# Trial by trial: a nanobody against a cold shock domain protein

The target is a cold shock domain-containing protein from Actinomycetota.

Target sequence: MAQTDFLTGRVTQFDRRIGLGEITDGEGRVWPFHCAMLTDGSRMIELGTAVQFRPQFHVIRDEAFEISSL

Starting nanobody, numbered sequentially along the chain: QVQLQESGGGLVQPGGSLRLSCAASGDTDSIYSVGWYRQAPGHQRELVAVKYKDGSTSYTESVKGRFTISRDNARKMVYLQMNSLKPEDTAVYYCNAVVYGRGGDRGGGIRYWGQGTQVTVSS

Predicted structure:
Amino acid sequence: MAQTDFLTGRVTQFDRRIGLGEITDGEGRVWPFHCAMLTDGSRMIELGTAVQFRPQFHVIRDEAFEISSL
Amino acid sequence: QVQLQESGGGLVQPGGSLRLSCAASGDTDSIYSVGWYRQAPGHQRELVAVKYKDGSTSYTESVKGRFTISRDNARKMVYLQMNSLKPEDTAVYYCNAVVYGRGGDRGGGIRYWGQGTQVTVSS
Repeated sequence: MAQTDFLTGRVTQFDRRIGLGEITDGEGRVWPFHCAMLTDGSRMIELGTAVQFRPQFHVIRDEAFEISSL
Repeated sequence: QVQLQESGGGLVQPGGSLRLSCAASGDTDSIYSVGWYRQAPGHQRELVAVKYKDGSTSYTESVKGRFTISRDNARKMVYLQMNSLKPEDTAVYYCNAVVYGRGGDRGGGIRYWGQGTQVTVSS
């Protein structure tokens, strides 16, 4: 099918004060993210939110970018 | 691969203190973050505290100022000091660690869990 950069998962960790969080996908893999990567610009997201995101290498590991609520 | 073993749970009176310990073994040099989650009956598992490799920490609001996460790298131990305990802190507490591969790793990280230790705050 069409190439897709996006994966899906749920927000399983988020701290608004330091702006860091984690997304866990359906296979149990953990994807760190910074709140700046939320596409709605809010810098806020609730735990348990279903999201789509694009994995991108950032510095030393893949992280979640372009994160949108589903 | 990382293995985690919790200890230090038990029964404590409201207002009391307890220190949870978590022994880590295996490839502990690859750990990005260590932390504690808890789960009460009928509730979802929730984050309590996390400590990142760079030393920064994060706490859920309900425990802020009462709980302190710390790490002893030489002994491969993670601790959760819990002060001013309340009945609502009653839960099974799980130690956890997130591991990423060396630089250039693709495919996300892996979270490892301990078996859990029961904390009960009751008169």

Every structure and binding outcome here comes from prediction, and none has been measured.

## Trial 1: Val50 to Gln

In simulations of the complex, changing Val50 to Gln in CDR2 leaves the nanobody binding about as favorably as the starting design. Gln offers hydrogen bonding that Val cannot, but neither version settles into a reliable position on the target, so there are no contacts to compare. The starting design remains the incumbent, the best so far.

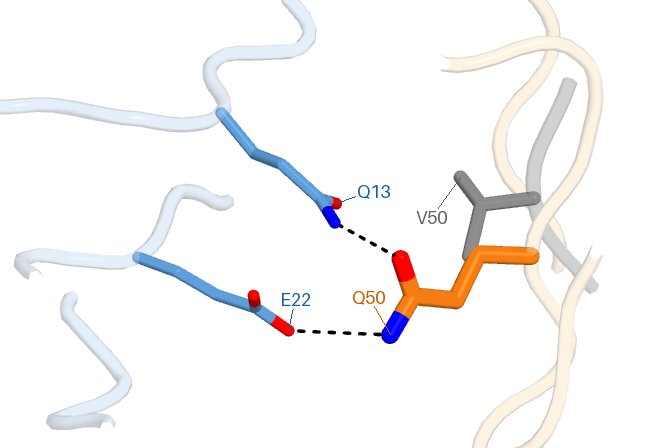
Val50 to Gln with target Gln13 and Glu22, showing the old side chain in gray, the new one in orange and the target's residues in blue. The close-ups each come from a single predicted structure, whose polar contacts are dashed; the description keeps to bonds found in a majority of the models.

## Trial 2: Gly107 to Arg

There is reason to expect that Gly107 to Arg, in CDR3, makes binding stronger. The nanobody now has a credible placement, with the backbone of Arg107 hydrogen bonding to target Arg29.

This also brings like charges close together, so attraction between those side chains cannot explain the gain. Replacing a flexible glycine may instead help the loop hold a useful shape. Arg107 is carried forward.

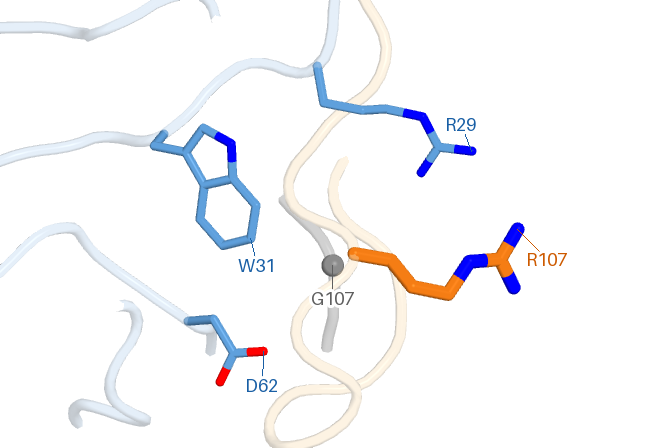
Gly107 to Arg with target Arg29, Trp31 and Asp62.

## Trial 3: Tyr100 to Phe

The Tyr100 to Phe variant, also in CDR3, is predicted to bind about as well as the incumbent. Tyr rests against target Pro32 and Arg61, and Phe does the same while reaching Asp62. The ring seems to matter more than the hydroxyl.

Nearby, backbone hydrogen bonds to target Asp62 shift from binder Gly104 and Asp105 to Arg107 and Gly108. Binder Arg107 also settles against target Arg29, while binder Tyr32 loses its hydrogen bond to target Arg61. The incumbent stays.

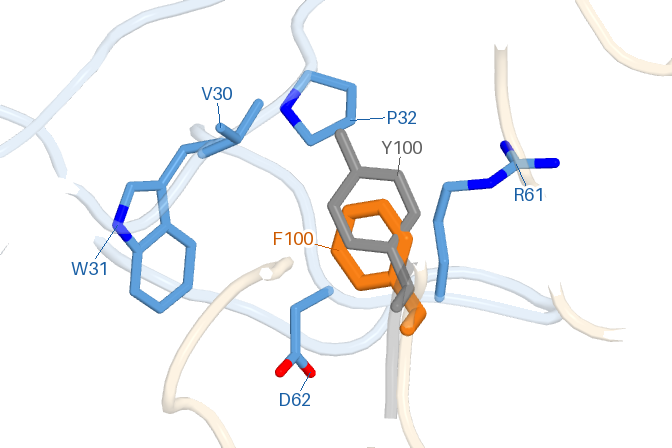
Tyr100 to Phe with target Val30, Trp31, Pro32, Arg61 and Asp62.

## Trial 4: Ser33 to Asp, Val50 to Gln and Tyr100 to Phe

With Ser33 to Asp, Val50 to Gln and Tyr100 to Phe together, the modelled binder appears to hold the target more tightly. In CDR1, Ser33 had no consistent partner, whereas Asp33 forms a salt bridge with target Arg61, despite lying near the negative target Glu22. Val50 only grazed target Gln13, but the longer, polar Gln50 hydrogen bonds to both Gln13 and Glu22. Phe100 keeps the ring against target Pro32 and Arg61.

Binder Tyr32 trades its hydrogen bond with target Arg61 for one to the backbone of target Ile60, and both Tyr32 and binder Lys53 now lean on that isoleucine. Binder Tyr52 loses a hydrogen bond to target Gln13. The new polar pairings are plausible sources of the gain, though this trial cannot divide the credit. All three changes are carried forward.

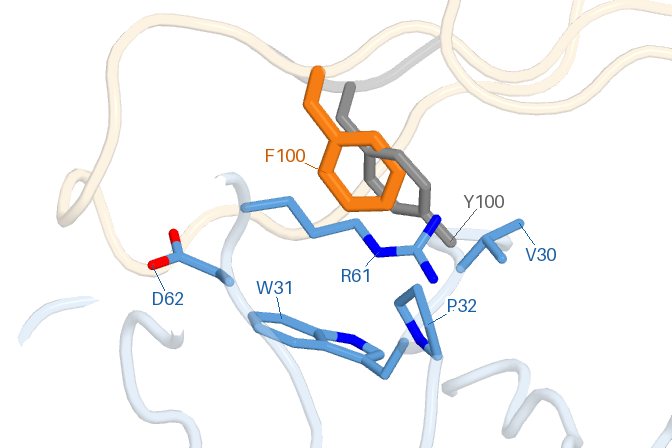
Tyr100 to Phe, one of this trial's changes, with target Val30, Trp31, Pro32, Arg61 and Asp62.

## Trial 5: Arg102 to Ser

In simulations, the Arg102 to Ser variant binds about as favorably as the incumbent. Neither side chain at this CDR3 position keeps in contact with the target, which probably explains why the charge is dispensable. A backbone hydrogen bond from binder Gly104 to target Asp62 disappears at no evident cost. Arg102 stays.

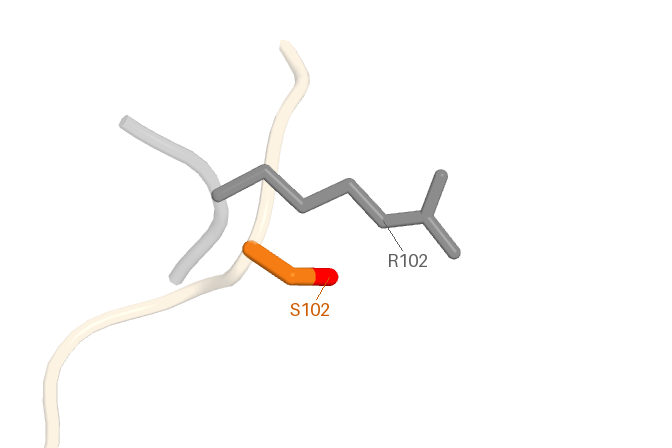
Arg102 to Ser, with no target residue close enough to draw.

## Trial 6: Tyr32 to Phe, Ser56 to Gln and Gly109 to Tyr

Combining Tyr32 to Phe, Ser56 to Gln and Gly109 to Tyr is expected to make binding far weaker. The nanobody no longer finds a dependable position.

In the incumbent, Tyr32 in CDR1 hydrogen bonds to the backbone of target Ile60 and lies against Ile60 and Arg61. Ser56 in CDR2 only brushes target Ile18 and Leu20. Gly109 in CDR3 pairs backbone to backbone with target Val30, which sits in a strand. Losing a hydroxyl at 32 or adding bulk at 56 or 109 could each be responsible. None of the changes is kept.

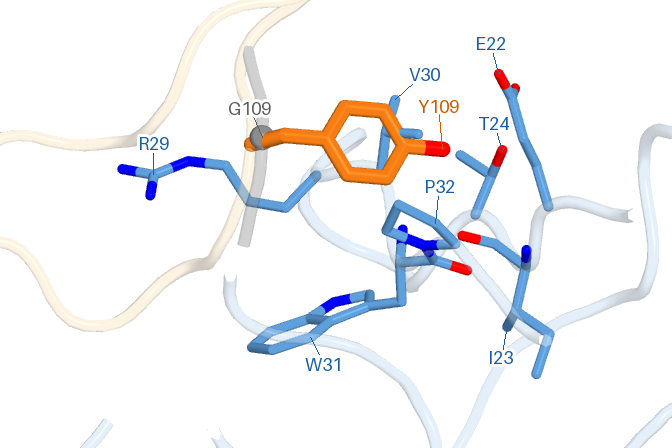
Gly109 to Tyr, laid onto the earlier design's pose, with target residues including Glu22, Arg29, Val30 and Trp31.

## Trial 7: Tyr32 to Phe, Gly103 to Asp and Gly109 to Glu

The variant with Tyr32 to Phe, Gly103 to Asp and Gly109 to Glu is predicted to be a much weaker binder than the incumbent. Again, no reliable complex emerges.

Gly103 in CDR3 had only glancing contact with target Phe57 and Asp62, and an Asp there might repel the latter. This trial and the previous one both alter positions 32 and 109, making those the suspects without separating them. The incumbent stays.

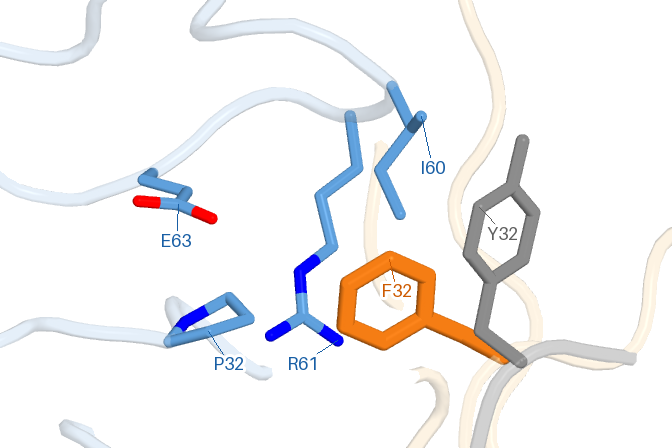
Tyr32 to Phe, laid onto the earlier design's pose, with target Pro32, Ile60, Arg61 and Glu63.

## Trial 8: Tyr32 to Gln

With Tyr32 to Gln, the binder appears to grip the target more tightly in the prediction. Gln retains the hydrogen bond to the backbone of target Ile60 and the packing against Ile60 and Arg61, and it adds a hydrogen bond to Arg61.

An aromatic ring is evidently unnecessary here. A flexible amide, able to both donate and accept hydrogen bonds, seems better suited to this mix of backbone and charged side chain. Gln32 joins the incumbent.

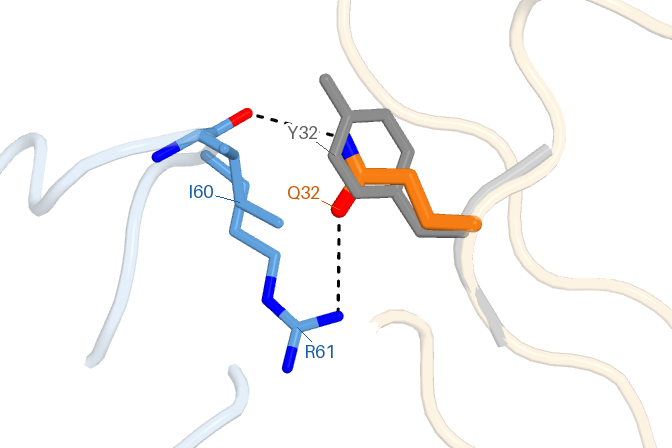
Tyr32 to Gln with target Ile60 and Arg61.

## Trial 9: Arg102 to Ser

Simulations of Arg102 to Ser, now alongside Gln32, again show binding about as favorable as the incumbent's. Both Arg and Ser still lack a lasting target partner, so the position looks tolerant in either background. The change is not kept.

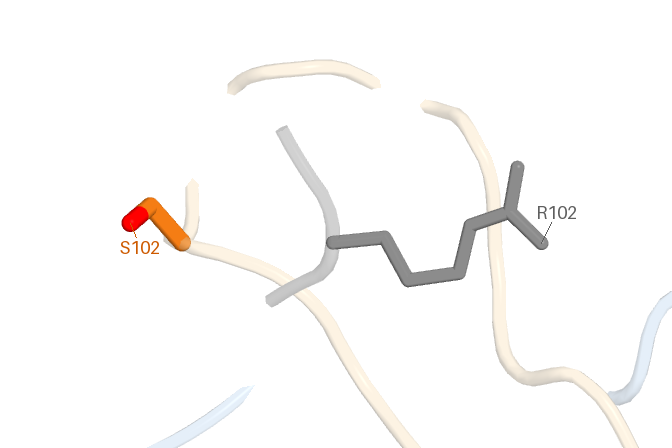
Arg102 to Ser, with the old binder laid onto the new pose and no target residue near enough to draw.

## Trial 10: Tyr52 to Arg

There is reason to expect stronger binding from Tyr52 to Arg in CDR2. Tyr lay against target Ile18 and Leu20, while Arg keeps only the Leu20 contact, which its long hydrocarbon stem can supply.

The contacts do not explain the gain. The positive charge might complement acidic target residues such as Asp15, but no salt bridge appears. Arg52 is carried forward.

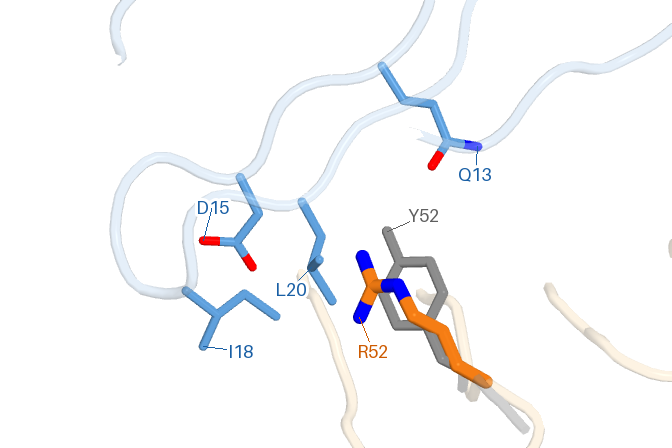
Tyr52 to Arg with target Gln13, Asp15, Ile18 and Leu20.

## Trial 11: Gly109 to Gln

The Gly109 to Gln variant is predicted to be a far weaker binder than the incumbent. The backbone pairing with target Val30 gives way to a complex with no dependable arrangement.

This time position 109 changes alone. Glycine may allow a close approach, or a backbone shape, that a side chain prevents. Replacing it could have been enough to undermine trials 6 and 7, so their other changes cannot be judged. Gly109 stays.

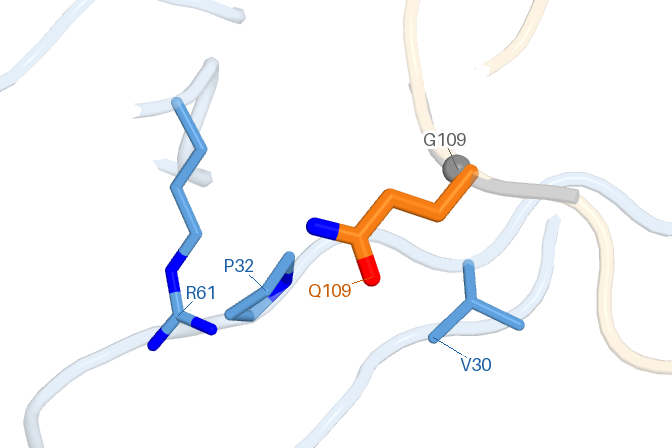
Gly109 to Gln with target Val30, Pro32 and Arg61.

## Trial 12: Ser58 to Ile

With Ser58 to Ile in CDR2, the modelled binder appears to hold the target less tightly. Ser both touches target Asp15 and hydrogen bonds to it. Ile keeps the touch and reaches target Leu20, but has no hydroxyl to offer the carboxylate.

Hydrogen bonds from binder Gln50 to target Glu22 and from the binder Thr57 backbone to target Arg17 also vanish. Binder Arg52 gains one to the backbone of target Gly21 but now lies near target Arg61, and binder Lys64 approaches target Arg17, both like-charge pairings. The extra hydrophobic contact seems poor compensation for the disturbed polar network. Ser58 stays.

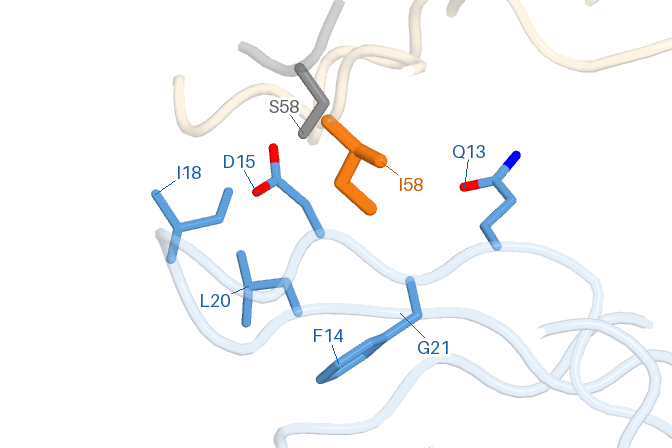
Ser58 to Ile with target residues including Gln13, Asp15, Ile18 and Leu20.

## Trial 13: Asp33 to Ser

In simulations, returning Asp33 to Ser makes binding much less favorable than the incumbent's. Ser only skims target Glu22. That removes a like-charge pairing, but also the salt bridge with target Arg61.

Binder Gln32 loses its hydrogen bonds to target Ile60 and Arg61, and binder Lys53 comes away from Ile60. Binder Arg107 gains packing on target Trp31 and a salt bridge with target Asp62, without making up the loss. This reversal isolates Asp33 and suggests that its salt bridge steadies the neighboring contacts too. Asp33 stays.

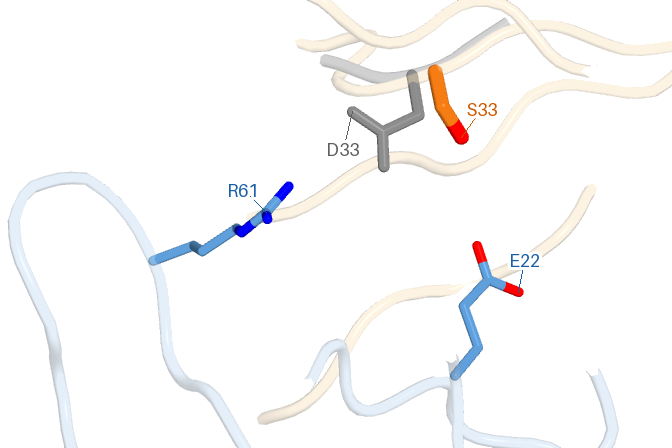
Asp33 to Ser with target Glu22 and Arg61.

## Trial 14: Gly103 to Glu

Gly103 to Glu is expected to make binding neither stronger nor weaker. Gly scarcely reached target Phe57, and Glu now rests against it. There seems to be room for a side chain, but a charged one gains little from an aromatic neighbor. The incumbent stays.

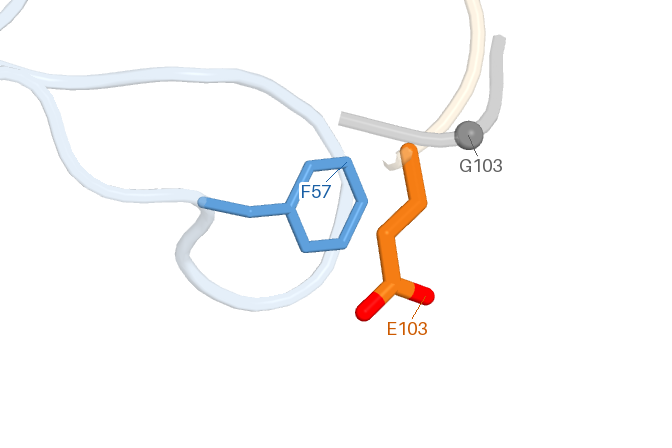
Gly103 to Glu with target Phe57.

## Trial 15: Gly109 to Arg

The Gly109 to Arg variant is predicted to bind far more weakly than the incumbent. The well-defined complex is lost, along with the backbone pairing to target Val30. Aromatic, acidic, neutral polar and basic replacements have all accompanied this result, which points to space or backbone geometry more than charge. Gly109 stays.

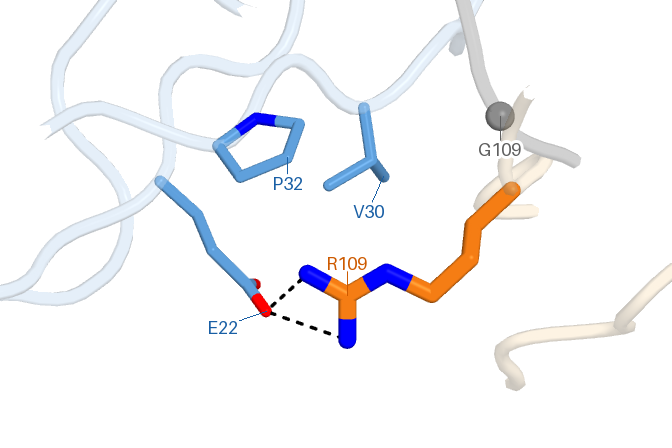
Gly109 to Arg with target Glu22, Val30 and Pro32.

## Trial 16: Gly108 to Leu, Gly109 to Gln and Arg111 to Lys

With Gly108 to Leu, Gly109 to Gln and Arg111 to Lys, all in CDR3, the binder appears in the prediction to bind far less tightly. It has no trustworthy placement.

Gly108 had lightly contacted target Arg29, Val30 and Trp31. Arg111 formed a salt bridge with target Glu22 and lay against Val30, and Lys would at least preserve its charge. Since Gln109 alone produces a similar loss, this says little about the other two changes. None is kept.

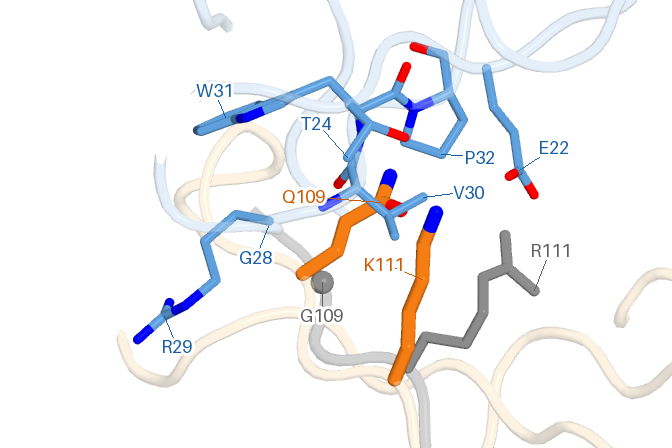
Arg111 to Lys and Gly109 to Gln, laid onto the earlier design's pose, with target residues including Glu22, Arg29, Val30 and Pro32.

## The final design

The best design overall comes from trial 10. It carries Tyr32 to Gln, Ser33 to Asp, Val50 to Gln, Tyr52 to Arg, Tyr100 to Phe and Gly107 to Arg. It is predicted to bind far better than the starting nanobody, with a confidently modelled interface.

Final sequence: QVQLQESGGGLVQPGGSLRLSCAASGDTDSIQDVGWYRQAPGHQRELVAQKRKDGSTSYTESVKGRFTISRDNARKMVYLQMNSLKPEDTAVYYCNAVVFGRGGDRRGGIRYWGQGTQVTVSS

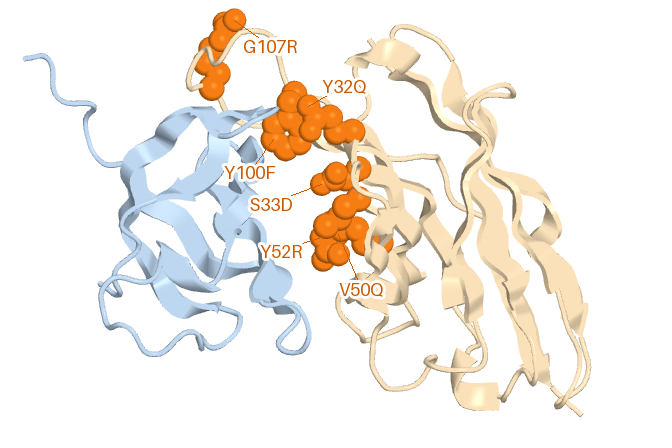
The whole final complex, with the target in pale blue, the binder in pale orange and side chains that differ from the start as orange spheres.

## What this target wants from a binder

Around target Ile60 and Arg61, the predictions favor an acidic residue at binder position 33 for the salt bridge and a hydrogen-bonding amide at 32. An aromatic ring at binder position 100 covers target Pro32 and Arg61, with Tyr and Phe doing about equally well.

Along target Arg29 and Val30, they favor close backbone contact from CDR3, with Gly at 109 and Arg in place of Gly at 107. Binder Arg111 pairs with target Glu22, while binder Val98 and Ile110 pack against target Val30 and Arg29 respectively, though none of these three was tested alone.

Near target Gln13, Asp15 and Glu22, the modelled interface relies on polar partners: binder Gln50, Ser58 and the framework's Tyr37. Arg is preferred to Tyr at binder position 52, beside target Leu20, for reasons the contacts leave open.

The predictions argue against replacing binder Gly109, removing the charge of Asp33, or trading the hydroxyl of Ser58 for hydrophobic bulk. Binder positions 102 and 103 tolerate the single changes tried, but show no predicted gain from them.